The stretch of target that this binder covers is mostly loops with a short piece of strand, and it mixes acidic, basic and greasy side chains. The target is a Rieske domain-containing protein from a Bacteroidota bacterium, and the binder is a nanobody. The structures and binding outcomes described here are all computer predictions of interface quality, with no experiment behind them.

Target sequence: MNSRKNFINKKQVFPTDAIAKASSKPVFKFHSFIVIGTIMSIAFSFSSCKKDKVYQDIPNVSVNLALQLSLPEFASLNSVGNSVEIAGGYKGILVYHRFQNDFVAFEQACPYDPVEPNSFVEKDASGVIGEDKNCGSKFGLTDGHVINGPATKPLKQYTTDYDAGSRTLYIFN

Starting nanobody: EVQLVESGGGLVQAGESLRLSCAASGSWLGGGSYGWYRQPPGKQREGVAAIRLWDKAFYAESVKGRFAISKANAKNTVYLQMNSLRPEDTAVYYCKVDNQIWGYWGQGTQVTVSS

The two are predicted to dock like this:
């Protein structure tokens, strides 16, 4: 029977404070001096910088790794819902402990802009979302599905095989 | 809290070299990635180079072979060596340092390359 409670421990989603910025607006209304941050809604000023990299392929790199999960550097990975970054693949591998004895390994190149030098998919503050802070794409770490664009393809995955007896996680393609 | 202090910008002649430095405070350098961006006059900010914790580096095509990113973990510092500078490399250069949770930007340093 799955340890469903361990999943739910990850409900510490967002103290939800992203909106706090908007709360300062009332003060600005006072003067029709309109530096108005409303223009801050200008967050969409990227329309002219559309990057047409949706069709670039992630370079293929051989992956053949064995992680001994009893080692201290992987201690955080022993808890369901946690992840670690490791060297490997093209831009690195994000390994996520998805369910009891079940791990998934993602290529950290963003499928939208894989060759951009500063583009990496890393876990966000929630720990259950992968984010490319360069383009803004977000992905669910259970399976790599797109939550937010501009990416339209899910994260590239590597094959995993976990041997619970030896506590060894194999990652390969 | 992480603070970033960039230095090393300035005015140089085409063909010369500069080395930019970005010193990070705190215990930040234990994870994530380190990068340089630039914003040329009148243009959008663009990525220049990035380096992963295990020292693998990535470069924009326009700077490959001329620029080199490196880091000194003992100094919490990331460098950008810029060789064979061209007028089109003129820009404000920004350091960005990401840990596993938060990203931080430097305030920028101007690089001007005269012909």
């Amino acid at each position: 029977m799955n340890s469903r409670k361990n999943f739910i421990n990850k409900k510490q989603v967002f103290p939800t404070d992203a909106i706090a910025k908007a709360s300062s607006k009332p003060v600005f209304k006072f003067h029709s001096f309109i530096v108005i941050g409303t223009i801050m809604s200008i967050a969409f000023s990227f329309s002219s910088c559309k990057k047409d990299k949706v069709y670039q392929d992630i370079p293929n790199v051989s992956v053949n790794l064995a992680l001994q999960l009893s080692l201290p550097e992987f201690a955080s990975l022993n808890s369901v819902g946690n992840s670690v970054e490791i060297a490997g693949g093209y831009k690195g591998i994000l390994v996520y402990h998805r369910f009891q004895n079940d791990f998934v390994a993602f290529e950290q190149a963003c499928p939208y802009d894989p060759v951009e030098p500063n583009s990496f998919v890393e876990k966000d503050a929630s720990g259950v979302i992968g984010e490319d802070k360069n383009c803004g794409s977000k992905f669910g770490l259970t399976d790599g599905h797109v939550i937010n664009g501009p990416a339209t393809k899910p994260l590239k995955q590597y094959t995993t095989d976990y041997d619970a007896g030896s506590r060894t996680l194999y990652i390969f393609n | 809290e992480v603070q970033l202090v960039e230095s090393g910008g300035g005015l140089v002649q085409a063909g010369e070299s500069l080395r930019l430095s970005c010193a990070a405070s705190g215990s930040w350098l234990g994870g994530g990635s380190y990068g340089w961006y630039r914003q040329p006059p009148g243009k959008q900010r663009e990525g220049v180079a990035a380096i992963r914790l295990w020292d693998k580096a990535f470069y924009a095509e326009s700077v490959k072979g001329r620029f080199a990113i490196s880091k000194a973990n003992a100094k919490n510092t990331v460098y950008l060596q810029m060789n064979s500078l061209r007028p089109e490399d003129t820009a404000v250069y920004y350091c960005k340092v990401d840990n596993q949770i938060w990203g931080y930007w430097g305030q920028g340093t101007q690089v001007t390359v005269s012909s």

Residues were numbered straight along each chain, and K56R means Lys56 became Arg. In the starting model, the binder's Arg52 sat at the center, forming salt bridges with the target's Glu85 and Glu122. Around it, Trp54 and Phe58 covered greasy ground, the backbones of Val48 and Ala49 hydrogen-bonded to the target's Asn118, and the third loop reached toward the target's Lys123, Ala125 and Lys133.

The first candidate carried L53T and D98K. Leu53, in the second loop, had no steady target contact; Asp98, in the third, sat near the target's Glu122, acid beside acid. As a result of L53T and D98K, predicted affinity held, so the best design so far stayed as it was. Lys98 made only light contact with the target's Asn118, Phe120 and Glu122, while Ile101 lost its contacts with Ala125 and Lys133. Perhaps easing the charge clash offset that loss.

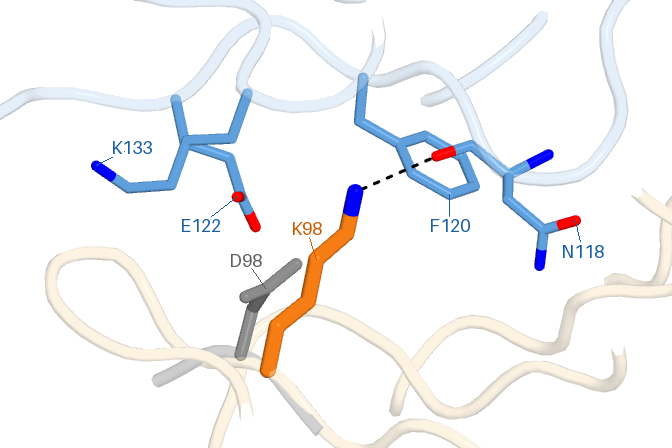
Binder change D98K near target residues Asn118, Phe120, Glu122 and Lys133; old side chain gray, new one orange, target residues blue. Here and below, any dashes link polar atoms that lie close in one sampled model; the text goes by what most predictions agree on, which may be fewer bonds.

Next came K56R with Y59H, both in the second loop. Lys56 had hydrogen-bonded through its side chain to the backbone of the target's Tyr90, and Tyr59 had lightly touched Pro117. Swap in K56R and Y59H and the binder ended up, by prediction, far weaker, so neither was kept. Arg56 only brushed the target from Gly88 to Lys91, without the hydrogen bond, and His59 still grazed Pro117. The lost bond may have contributed, but the contacts don't account for so large a drop, or say which change caused it.

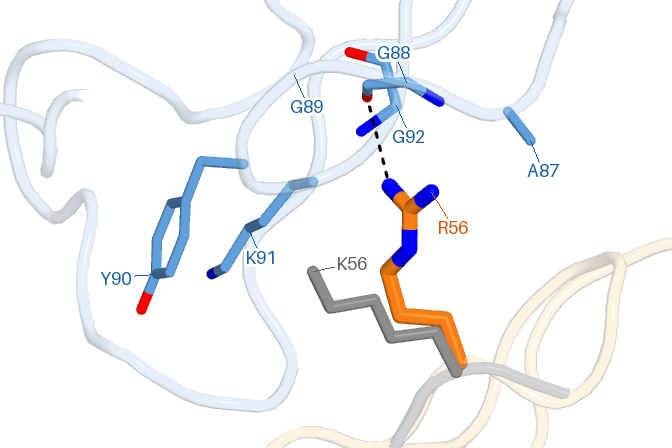
Binder change K56R beside the target's Ala87, Gly88, Gly89, Tyr90, Lys91 and Gly92.

The third candidate paired F58H with Q100L. Phe58 had packed against the target's Tyr90, Lys91, Pro117 and Phe120; Gln100, in the third loop, had hydrogen-bonded to Lys123 and packed on it. Our model estimated that F58H and Q100L together diminished binding, and the best design so far stood. His58 lost Tyr90, Leu100 touched its neighbors only lightly, and Trp54 let go of Ile86, Ala87 and Gly92. A smaller, more polar ring at 58 and a side chain at 100 that can't hydrogen-bond are both plausible reasons, but the pair can't be separated.

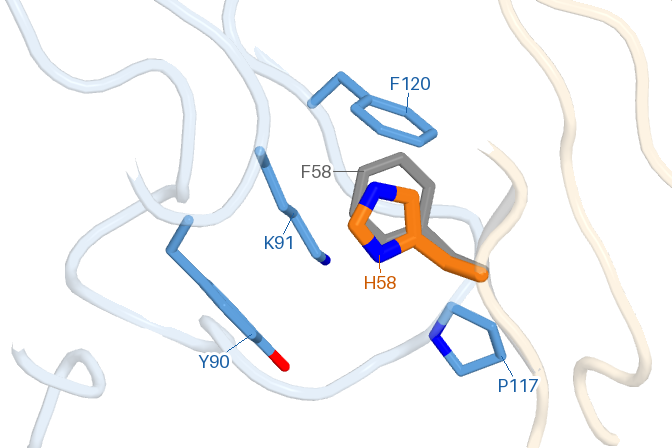
Binder change F58H, with the old binder laid onto the new pose, near the target's Tyr90, Lys91, Pro117 and Phe120.

Then Asp98 was revisited, alone, with D98W. It still sat near the target's Glu122 with the same sign of charge. Carrying D98W, the binder was probably no different from the best design so far, which was left unchanged. Trp98 packed on the target's Phe120 and hydrogen-bonded to Glu122, but Tyr37 lost its hydrogen bond to Asn134 and Ile101 again lost its contacts. The new aromatic contact was probably paid for elsewhere.

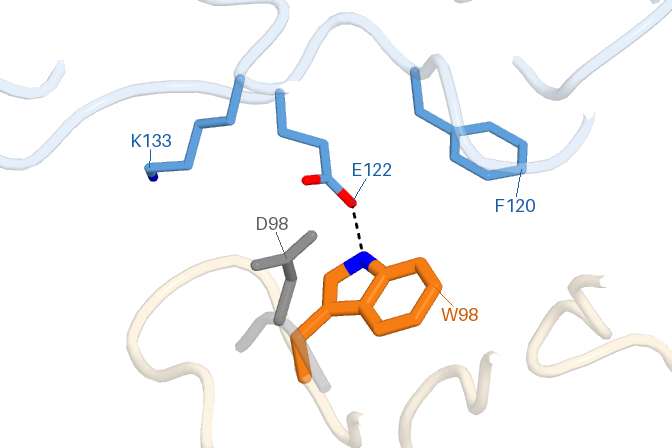
Binder change D98W near the target's Phe120, Glu122 and Lys133.

The fifth candidate tried K56F by itself, again replacing the lysine that hydrogen-bonded to the backbone of the target's Tyr90. What happened to predicted binding with K56F was that it went down, and Lys56 stayed. Phe56 packed on the target's Ala87, but Trp54 lost Gly92 and Ile101 lost both its contacts. Phenylalanine's side chain can't form a hydrogen bond like the lysine's, which probably explains part of the loss.

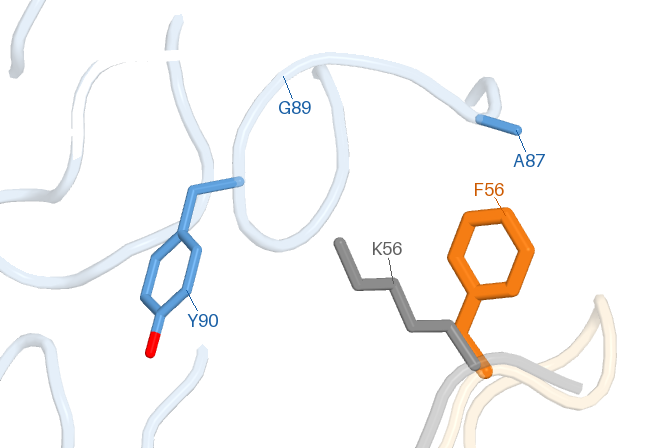
Binder change K56F near the target's Ala87, Gly89 and Tyr90.

The next change was I101W, in the third loop. Ile101 had packed on the target's Ala125, and its backbone had hydrogen-bonded to Lys133. There was reason to expect that I101W made binding to the target much stronger, so it was carried forward as the new best design so far. Trp101 still packed on Ala125, while the backbone of Asn99 took up a hydrogen bond to Lys133. Asp98 now packed on Lys133, and Trp54 added Glu85 to its contacts. A larger aromatic side chain may have steadied this loop in its shifted pose.

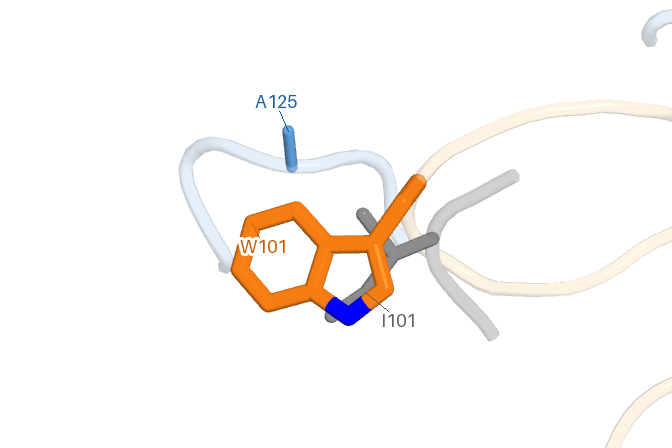
Binder change I101W at the target's Ala125, with the old binder laid onto the new pose.

On that background came G103S and Y104K. Gly103 had lightly touched the target's Lys133, and Tyr104 had no steady contact. As a result of G103S and Y104K, affinity was predicted to increase, and both changes were carried forward. Ser103 packed on Lys133, while Lys104 still touched nothing steadily. The added side chain at 103 is a likely contributor, though the two were never tested apart.

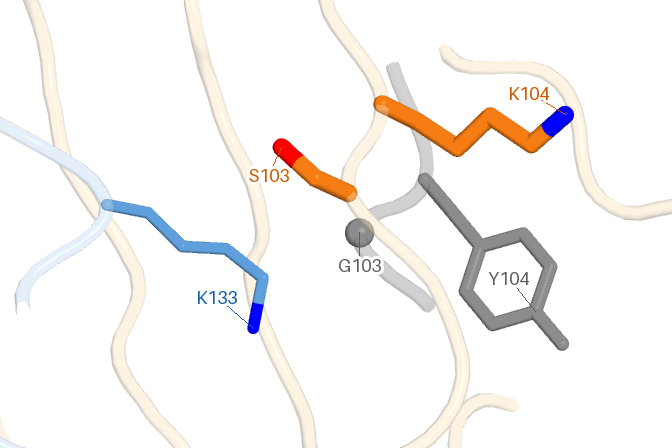
Binder changes G103S and Y104K near the target's Lys133.

Phe58 came up again with F58Y, a change that keeps the ring and adds a hydroxyl. The old residue packed on the target's Tyr90, Lys91, Pro117 and Phe120. Swap in F58Y and the binder ended up with predicted binding just like that of the best design so far, which kept its phenylalanine. Tyr58 held all four contacts and added a hydrogen bond to the backbone of Tyr90. Keeping the aromatic ring probably preserved the packing; why the extra bond brought no gain isn't clear.

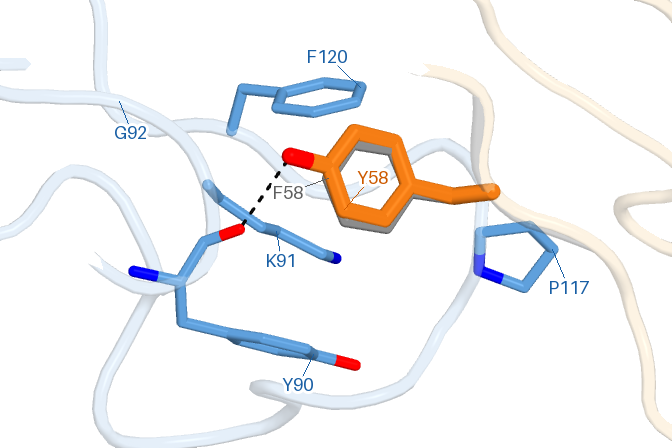
Binder change F58Y, with the old binder laid onto the new pose, near the target's Tyr90, Lys91, Gly92, Pro117 and Phe120.

Another candidate combined G32A, in the first loop, with W54Y, in the second. Gly32 had lightly touched the target's Glu85 and Glu122; Trp54 had packed on Glu85, Ile86, Ala87 and Gly92. Our model estimated that G32A and W54Y together diminished binding, and neither was kept. Tyr54 packed only on Ala87, Ala32 only grazed Glu122, and Ser33 and Arg52 each lost contacts. Tyrosine's smaller side chain may cover less of this patch, but Ala32 could share the blame.

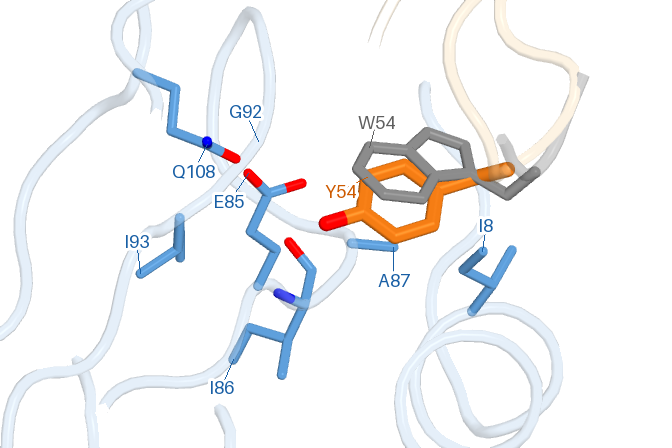
Binder change W54Y, with the old binder laid onto the new pose, near the target's Ile8, Glu85, Ile86, Ala87, Gly92, Ile93 and Gln108.

S33P followed. Ser33, in the first loop, had packed on the target's Phe120 and hydrogen-bonded to Glu122 through both backbone and side chain. Carrying S33P, the binder was probably no different from the best design so far, which kept its serine. Pro33 packed on Phe120 and Glu122 but lost the hydrogen bonds, and Arg52 lost its salt bridge with Glu122 while keeping the one with Glu85. Lys56 regained a hydrogen bond to the backbone of Tyr90, which may have made up some of the difference.

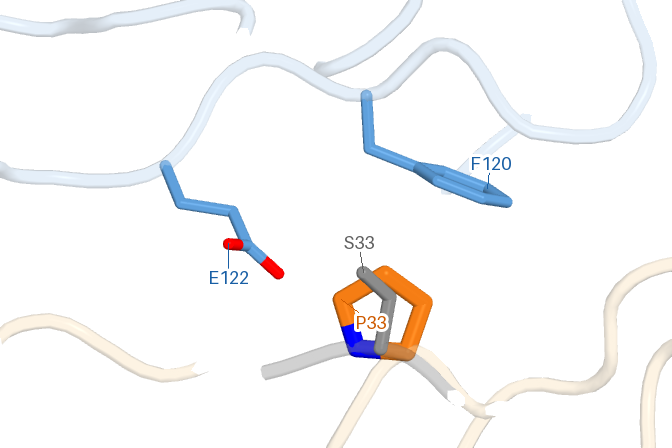
Binder change S33P near the target's Phe120 and Glu122.

The next candidate carried G35T, also in the first loop, where Gly35 lightly touched the target's Asn118. What happened to predicted binding with G35T was that it went down sharply, and the glycine stayed. Thr35 packed on Asn118, but the backbones of Val48 and Ala49 lost their hydrogen bonds to that residue, and Ala50 lost its packing there. The added bulk probably disturbed this close contact.

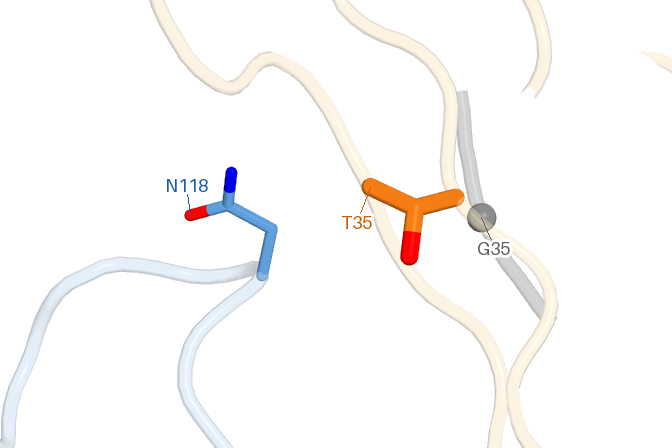
Binder change G35T at the target's Asn118.

K96R was a gentler exchange, one basic residue for another, near the start of the third loop. Lys96 had only grazed the target's Lys133. There was reason to expect that K96R made binding neither stronger nor weaker, so the best design so far stayed put. Arg96 grazed Lys133 in the same way, and with charge and contact both kept, little was likely to change.

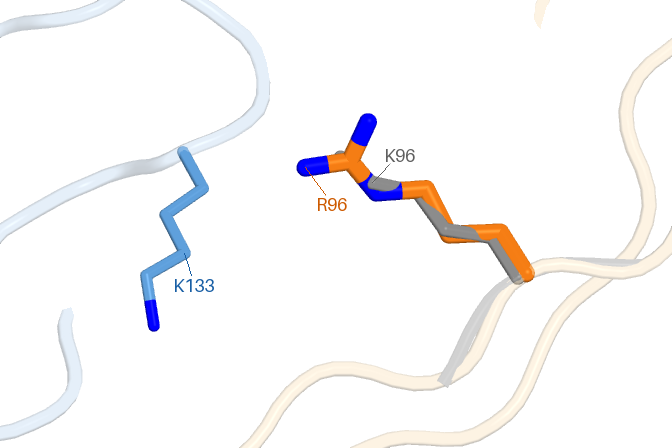
Binder change K96R near the target's Lys133.

Attention then moved to the central arginine, with R52Q. Arg52 made salt bridges with the target's Glu85 and Glu122, hydrogen bonds to Gln108 and the backbone of Lys91, and packed on Phe120. As a result of R52Q, predicted affinity decreased greatly, and the arginine was retained. Gln52 kept the Lys91 bond and the Phe120 packing but lost the rest. An uncharged side chain can't form salt bridges, which is the likeliest reason.

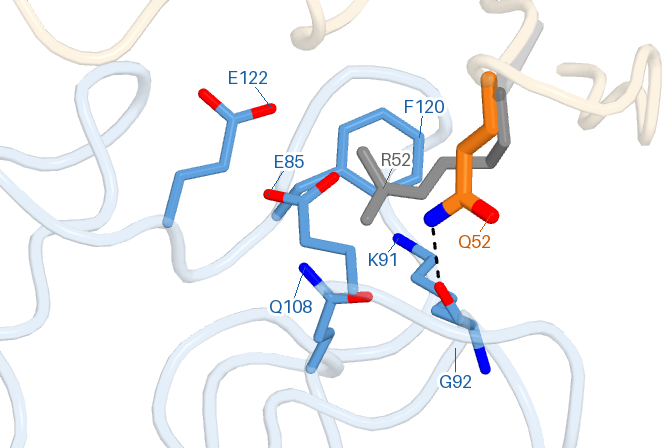
Binder change R52Q among the target's Glu85, Lys91, Gly92, Gln108, Phe120 and Glu122.

The same arginine, with the same contacts, was next replaced through R52T. Swap in R52T and the binder ended up, by prediction, far weaker, so Arg52 stayed again. The model did not settle on a trustworthy pose, so Thr52's contacts can't be read. Still, threonine is short and uncharged, and losing the salt bridges is a reasonable suspicion.

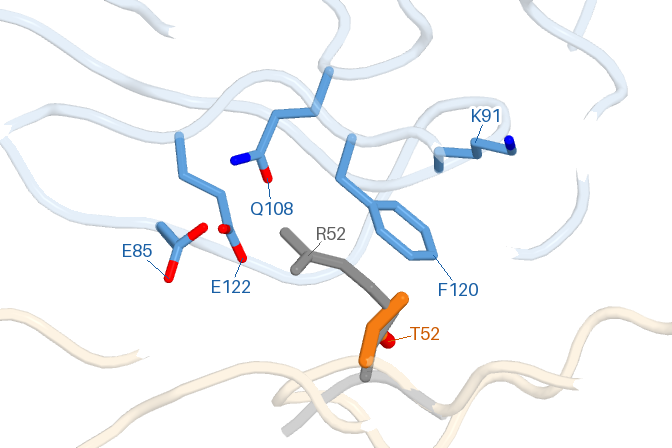
Binder change R52T, laid onto the earlier design's pose, among the target's Glu85, Lys91, Gln108, Phe120 and Glu122.

Gly35, with its light touch on the target's Asn118, was tried once more, as G35Y. Our model estimated that G35Y greatly diminished binding, and the glycine was kept. Tyr35 packed on Asn118 and Phe120, and the Trp36 backbone gained a hydrogen bond to Asn118, but Val48 and Ala49 lost theirs and Ser33 came off Phe120. A large ring here was probably too bulky.

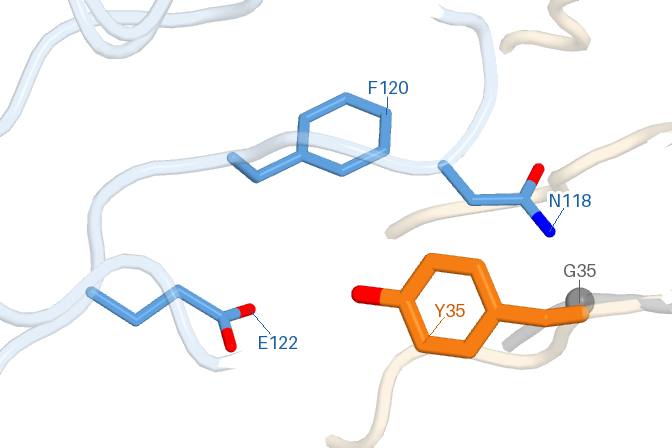
Binder change G35Y near the target's Asn118, Phe120 and Glu122.

A further candidate joined G32V to Y59S. Gly32 had lightly touched the target's Glu85 and Glu122, and Tyr59 had grazed Pro117. Carrying G32V and Y59S, the binder was probably weaker than the best design so far, which remained unchanged. Val32 made no steady contact, Ser59 still grazed Pro117, and the packing of Ser33 on Phe120 and Ser103 on Lys133 disappeared. Bulk at 32 may have played a part, but the pair leaves that open.

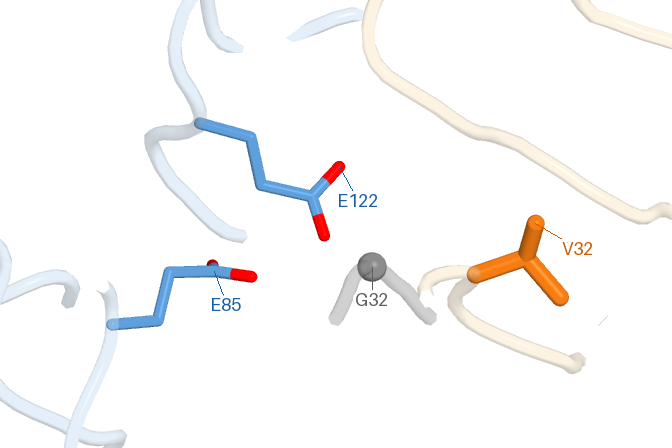
Binder change G32V near the target's Glu85 and Glu122.

That left the design with I101W, G103S and Y104K as the best overall, predicted to bind far better than the start.

Final nanobody: EVQLVESGGGLVQAGESLRLSCAASGSWLGGGSYGWYRQPPGKQREGVAAIRLWDKAFYAESVKGRFAISKANAKNTVYLQMNSLRPEDTAVYYCKVDNQWWSKWGQGTQVTVSS

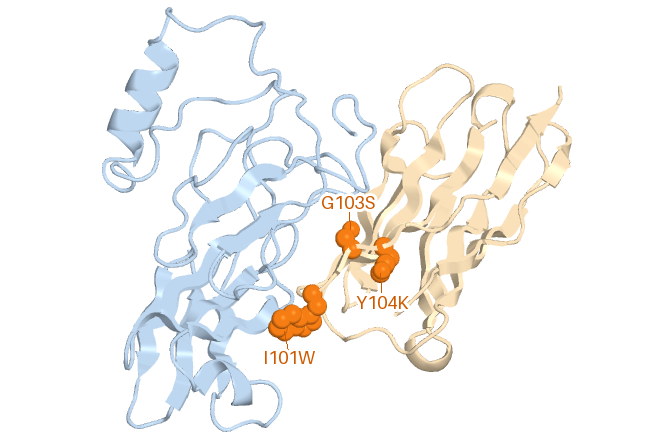
The whole final complex, target pale blue and binder pale orange, with the side chains that differ from the start as orange spheres.

So what does this target want from a binder? The predictions favor a long, positively charged arginine at 52, facing the target's Glu85 and Glu122; both uncharged replacements were costly. They favor glycine at 35, since both larger residues there cost contacts around Asn118. At 58 they favor an aromatic ring, with phenylalanine and tyrosine about equal; histidine did worse, though alongside another change. Tryptophan at 54 looks worth keeping for its broad packing, but its one replacement also came with a partner. In the third loop, tryptophan at 101 gave the clearest gain, and serine at 103 with lysine at 104 helped as a pair. Lysine at 56 was better than phenylalanine in the starting background. Positions 33, 96 and 98 tolerated the changes tried, though at 98 lysine was tested only with a partner. What to avoid, on these predictions, is losing the charge at 52 or adding bulk at 35; bulk at 32 is also suspect, but less certainly.